Side-chain edits in a nanobody directed at a baseplate assembly protein

The nanobody covered a surface of the baseplate assembly protein from Pseudomonadota formed by the N-terminal loop, one face of the following helix and the loop beyond it. All structures and binding effects described here were computed, and none was measured.

Target sequence: MTGLNPDTGRAIDPRSDEYVILSATDVLTTPIGSRVMLRAYGSHLSDLVDQPNTPITRQRLYGATALALLLWHRASRLKSVRLVGEGSSAELQLDLVRTDLPRPRALSMSLPLRAVATRH

Starting nanobody (VHH): QVKLEESGGGSVQTGGSLRLTCAASGRSVSSRAMGWFRQAPGKEREFVSGISSNGLLTGYADSVKGRFTISRDNAKNTVDLQMNSLKPEDTAIYYCAAPRRPGRPGLDPDDLYWGQGTQVTVSS

The predicted pose of the binder on its target:
């Protein structure tokens, strides 16, 4: 079954990079407890993004990202994550490997921190 | 919770037209993308058409593009599928769906609300 793109209403091919990016984004931007049919789903990123940008906060961001994707995003494996930019332009840059294909394939994506802070 | 109910199905001859309506109740679906799916006997359920929450963007499966038109009326909490130039291959149960979480993709079937379906039969 193909997914439904919430912004466009178009089908999302489960084998596409778009699907992997959208599903990873959904995991990371969903506050744990907010998905009624699966309350453990999501990440703690929303609790972290408004904290001061310190080395400890950065490590918590990286850990929360890695844990959420490990638990809820089985189509990929996280190779690295880093915070780039400052203020309103800050984003997480992720290097993933797709593991849902016959041959593993690298995939990079970015997640603006403001997208985490504005999700409800 | 959202409840979805399809109507407008029936039997028509090849080349005919039908208009399906999905009525939502319980909660408004105005913040949600909506989609139509169909399932023919012996086949898996497939995407037919979808529409963004504000109605400005639409998508269609290649097999129906140019023949089907999706629209929505957020004030009435409905989504319609106008089906023209119907073919026997369009015969199926048609289901309306909406993501359970507003503004989120419906990537898993369990993360969607589904209607009970309406039968469309196109005879030659």

Residues were numbered sequentially along each chain, without an antibody numbering scheme. Every edit was made in the binder, and each mutant was built on and compared with the template, the best design up to that point.

1. The edit A33F replaced a CDR1 alanine that rested against target P6. The mutant was a far poorer predicted binder, and no reliable pose emerged. A phenyl ring was probably too large for the space beside the target's proline.

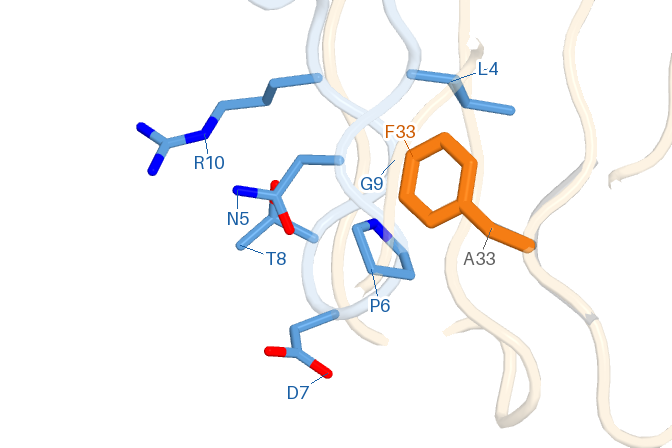
A33F laid onto the template's pose near target L4, P6 and T8, with the old side chain gray, the new one orange and target residues blue. Here and below, any dashes link polar atoms that lie close in one sampled model; a bond that most other predictions lack is treated as absent in the text.

2. In CDR3, R104 formed a salt bridge with target D26, hydrogen-bonded to T29 and T30, and lay against R119 despite their like charges. R104H gave a poorer predicted binder whose placement was uncertain. Histidine, shorter and mostly neutral, presumably could not sustain this polar network.

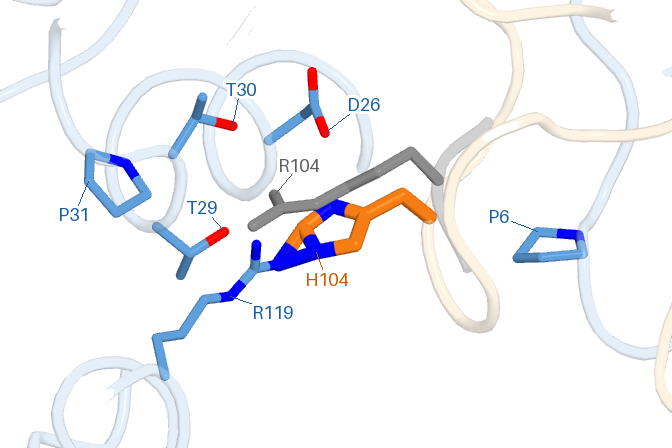
R104H with target D26, T29, T30 and R119.

3. G106A added a methyl group to a CDR3 glycine that only grazed target G3 and L4. This mutant was a far better predicted binder and became the template. A106 made a backbone-to-backbone hydrogen bond with target L4, while binder F47 gained contact with target T2 and binder L107 bonded to target Y19 through a backbone group. Binder P105 lost contact with target D26. Alanine restricts backbone freedom and may have steadied the loop in a shape suited to the target.

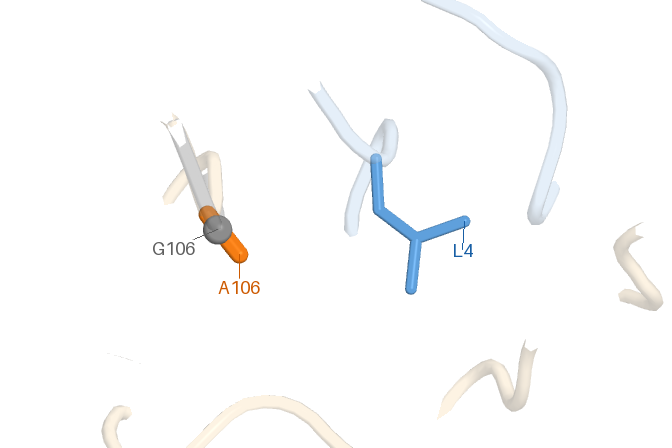
G106A beside target L4.

4. S53N and L107F were introduced together. S53, in CDR2, had no persistent contact, whereas L107, in CDR3, lay against target Y19 and S23 and hydrogen-bonded to Y19. The pair made a poorer predicted binder. N53 merely brushed target D7, and F107 added target I12 and L22 but lost the hydrogen bond. Binder R100 left target M37, and binder D108 lost its salt bridge with target R35. These losses may have outweighed the added packing, though neither edit could be singled out.

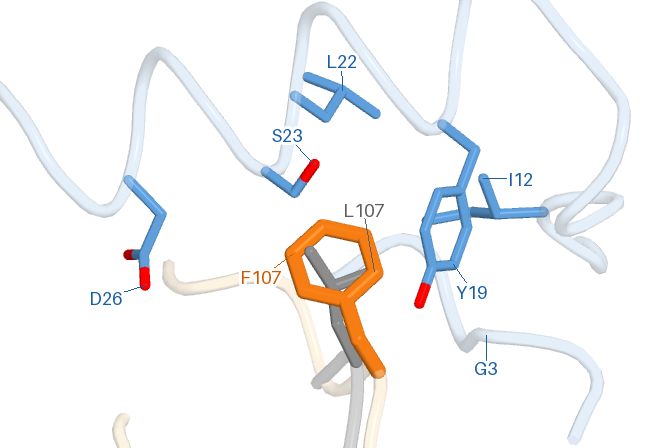
L107F among target I12, Y19, L22 and S23.

5. P105A removed the CDR3 proline ring that sat against target P6. The result was a much poorer predicted binder with no dependable pose. Proline likely supplied both a close nonpolar fit and a constraint on the loop's shape.

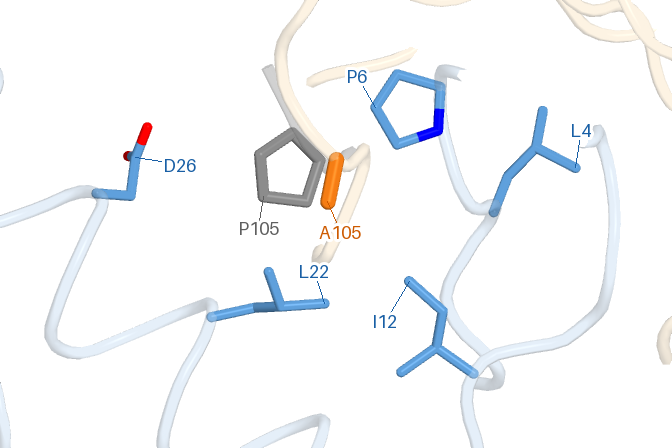
P105A near target P6, L22 and D26.

6. G35Y altered a CDR1 glycine that lightly touched target L4, and R104K accompanied it, replacing the arginine bonded to target D26 and T29. The double mutant was a far poorer predicted binder and could not be placed with confidence. Tyrosine may have crowded the interface, or lysine may have kept the charge without arginine's spread of hydrogen-bond donors.

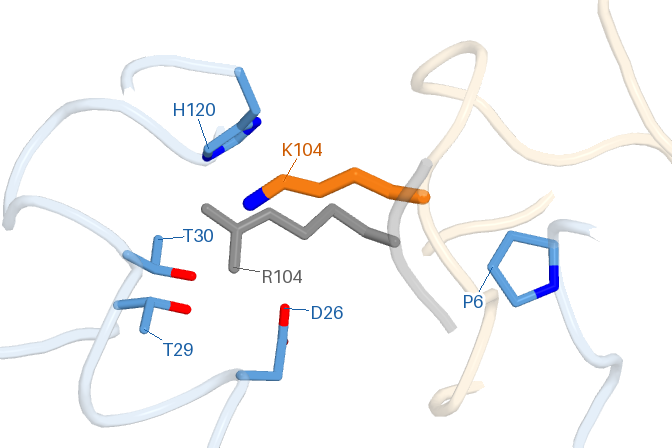
R104K laid onto the template's pose near target D26, T29 and T30.

7. L107F was next made alone, replacing the leucine against target Y19 and S23. It yielded a poorer predicted binder. The ring again reached target I12 and L22, while the Y19 hydrogen bond and the contacts of binder R100 and D108 again disappeared. These losses therefore did not require S53N, and suggested that this template accommodated the ring at a cost elsewhere.

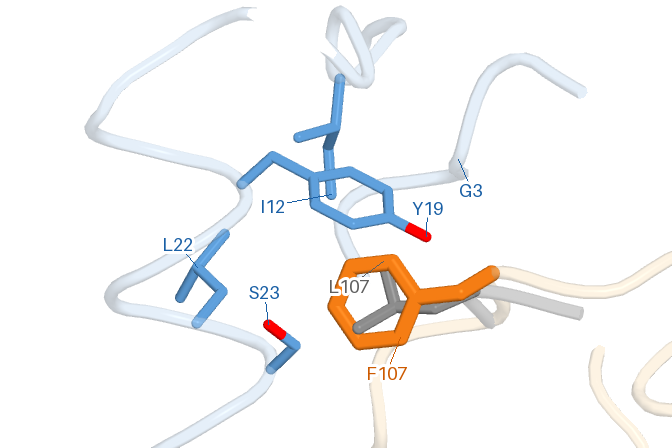
L107F with target I12, Y19, L22 and S23.

8. P105R put a long, charged side chain in place of the proline touching target P6. The mutant was a far poorer predicted binder, without a trustworthy pose. Although the acidic target D26 lay nearby, a positive charge apparently could not substitute for proline's shape.

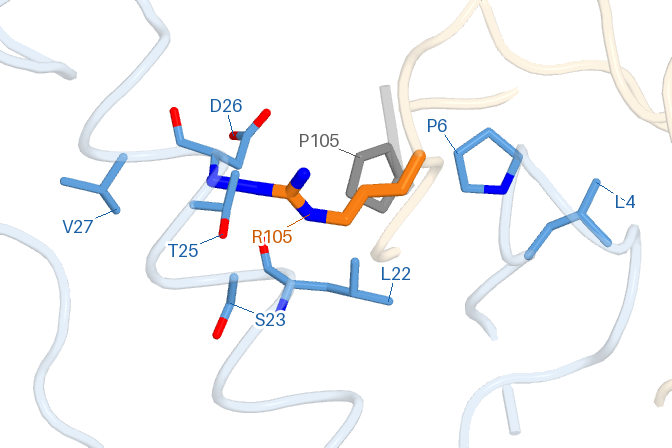
P105R near target P6, L22 and D26.

9. Near the start of CDR3, P99 contacted target L4. With P99W, the nanobody became a much poorer predicted binder, and its position on the target was unresolved. The bulky indole may have obstructed the target's N-terminal loop, or removing proline may have loosened CDR3.

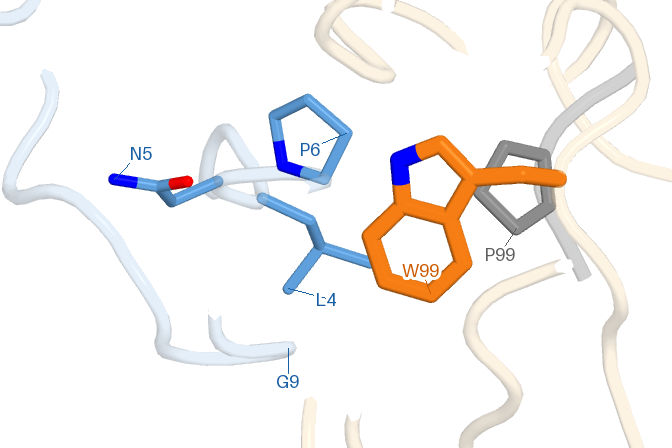
P99W beside target L4, N5 and P6.

10. I51L and S53N were combined in CDR2, where I51 skimmed target T8 and G9 and S53 had no lasting partner. A better predicted binder resulted, and both edits were carried forward. L51 only grazed target G9, but binder N53 and G59 formed backbone-to-backbone hydrogen bonds with target P6 and G9, respectively. Binder S52 and T58 lost backbone bonds to target T8 and R10, and binder R100 left target M37. CDR2 seemed to have settled into a more favorable backbone pairing, although this comparison did not separate the edits.

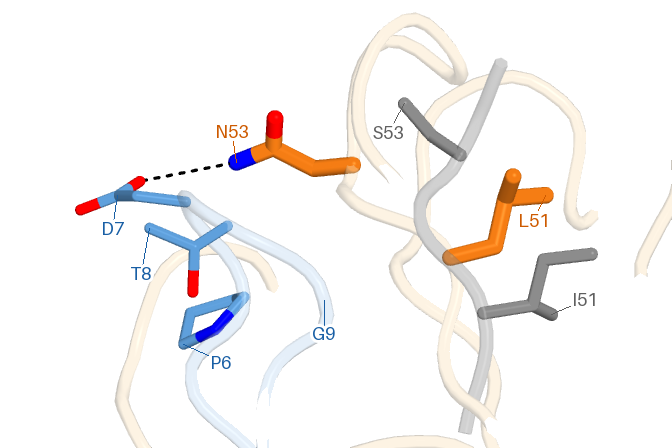
S53N and I51L along target P6, D7, T8 and G9.

11. L107Q replaced the leucine that now contacted target I12, Y19 and S23. This was a far poorer predicted binder, for which no convincing pose was found. A polar amide was probably ill suited to that largely nonpolar patch.

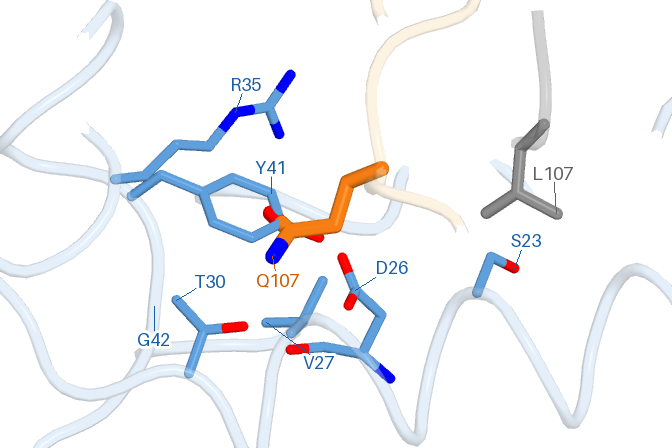
L107Q laid onto the template's pose near target S23, D26 and V27.

12. G103A changed a CDR3 glycine in faint contact with target P6. The mutant proved a poorer predicted binder. A103 made no persistent contact, and binder R101 no longer lay against target R35, although binder N53, L107 and D108 gained interactions. The contacts did not clearly explain the decline; the loop may have needed glycine's backbone freedom here.

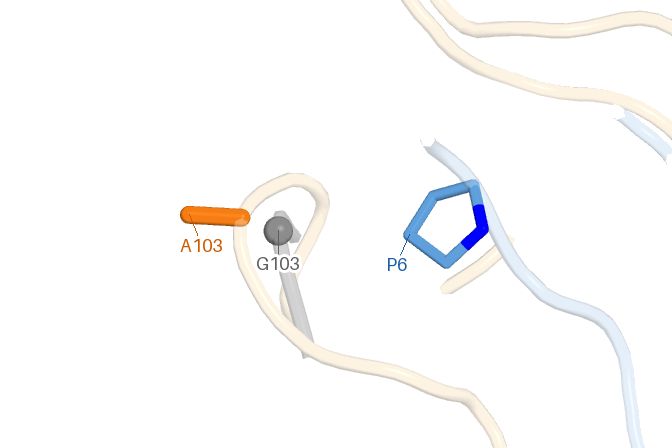
G103A beside target P6.

13. R101, in CDR3, formed a salt bridge with target D26 and lay against the like-charged target R35. R101I produced a poorer predicted binder. Isoleucine found no steady partner, and binder R104 lost its hydrogen bonds to target T29. New packing by binder P105 and L107 apparently could not make up for the polar interactions.

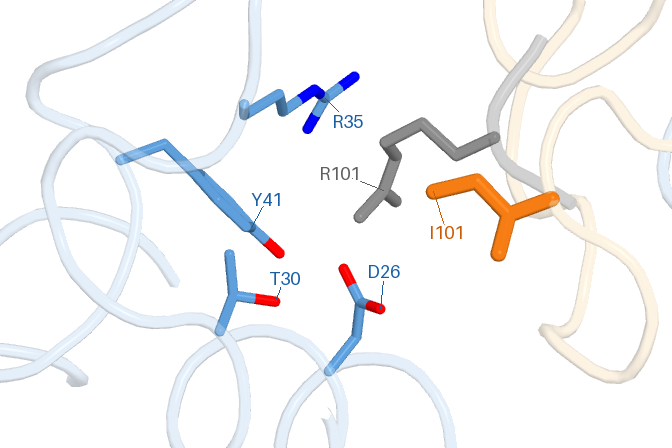
R101I near target D26, T30 and R35.

14. T58S and L107N changed a CDR2 threonine that brushed target T8 and G9 and the leucine against target I12, Y19 and S23. Together they gave a poorer predicted binder. S58 grazed only T8, and N107 kept Y19 and S23 but not I12. Lost nonpolar contact would fit the glutamine result, though T58S may have contributed.

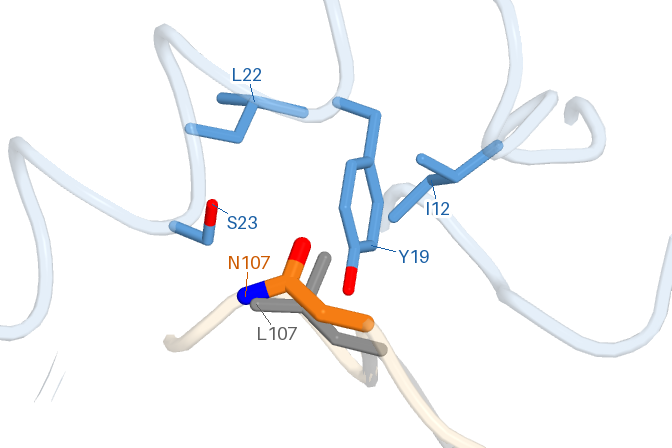
L107N with target I12, Y19, L22 and S23.

15. L107F was made on the template containing I51L and S53N, in which the leucine touched target I12, Y19 and S23. The mutant was a better predicted binder and was adopted as the template. F107 kept those partners and added target L22 and D26, binder P105 gained target P6, and nothing was lost elsewhere. The ring's value thus appeared to depend on its background. Only I51L distinguished this design from mutant 4, which implicated L51, although its scant contacts did not explain how.

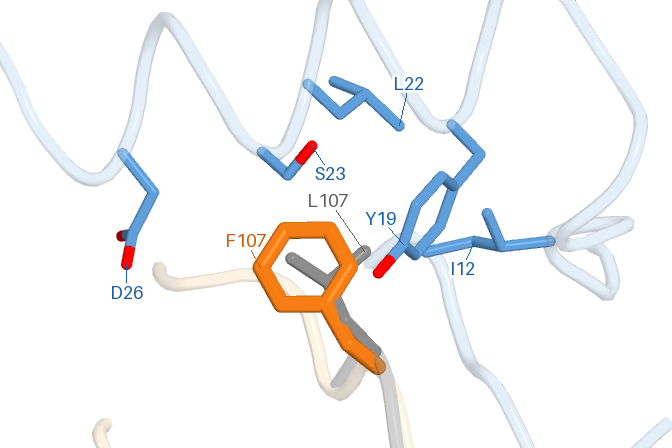
L107F against target I12, Y19, L22, S23 and D26.

16. R101H replaced the arginine that paired with target D26 and rested on target R35. The outcome was a far poorer predicted binder. H101 held no steady contact, binder R104 lost its bond to the target T29 backbone, and binder F47 lost its backbone bond with target M1. Like isoleucine, histidine probably lacked the reach and charge to engage D26.

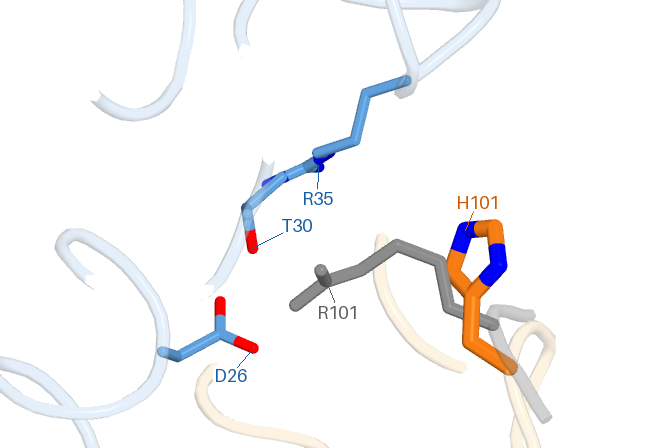
R101H near target D26, T30 and R35.

17. P109E introduced an acid in place of a CDR3 proline touching target T2. The mutant was neither a better nor a poorer predicted binder to any clear degree, and the template was retained. E109 kept the same contact, suggesting that it did not depend on the proline ring.

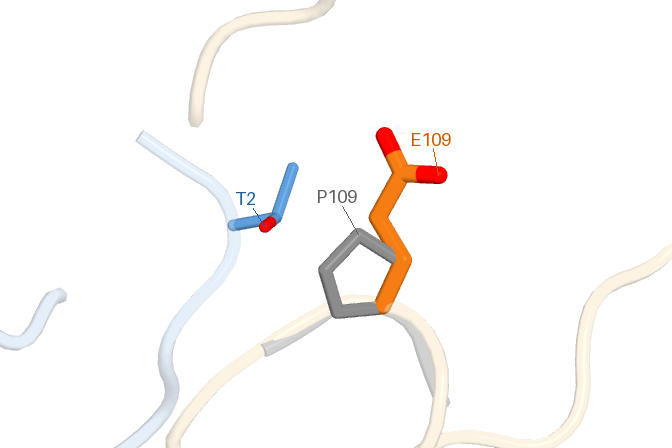
P109E beside target T2.

18. A33G and P105F changed two residues that lay against target P6, with P105 also touching target L22. The combination was a much poorer predicted binder. G33 only skimmed target L4 and P6, while F105 spread over target N5, P6, I12 and L22. Binder F107 lost target I12, and binder F47 lost its backbone bond with target M1. The new ring may have competed with F107, or the missing methyl may have left a gap; the two effects could not be separated.

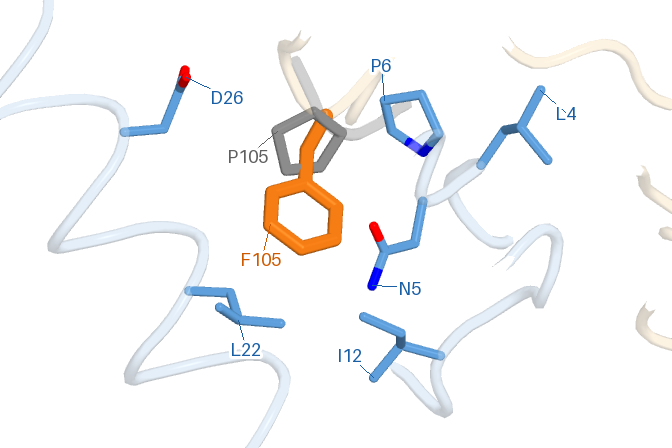
P105F among target N5, P6, I12 and L22.

The best design overall was mutant 15, carrying I51L, S53N, G106A and L107F. It was a far better predicted binder than the starting nanobody and had a confidently modelled interface.

Final nanobody: QVKLEESGGGSVQTGGSLRLTCAASGRSVSSRAMGWFRQAPGKEREFVSGLSNNGLLTGYADSVKGRFTISRDNAKNTVDLQMNSLKPEDTAIYYCAAPRRPGRPAFDPDDLYWGQGTQVTVSS

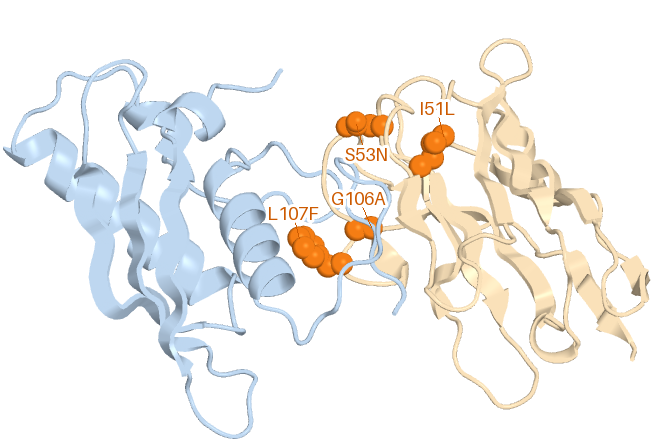
The final complex, with the target pale blue, the binder pale orange and side chains that differ from the start as orange spheres.

Along the target's N-terminal loop, the predictions favored backbone pairing and compact side chains. Binder F47, A106, N53 and G59 bonded to the backbone of target M1, L4, P6 and G9, respectively, while binder A33, P99 and P105 fitted around target L4 and P6. At the helix, they favored arginines at binder positions 101 and 104, both paired with target D26, with R104 also bonding to target T29 and T30. The patch of target I12, Y19, L22 and S23 suited a hydrophobic residue at binder 107, with phenylalanine preferred to leucine only once L51 and N53 were both present.

The predictions disfavored large rings at binder 33 and 99, polar amides at 107, and every tested replacement of R101, G103, R104 and P105, although some of these were tried only in pairs. Binder position 109 accepted glutamate with little predicted effect.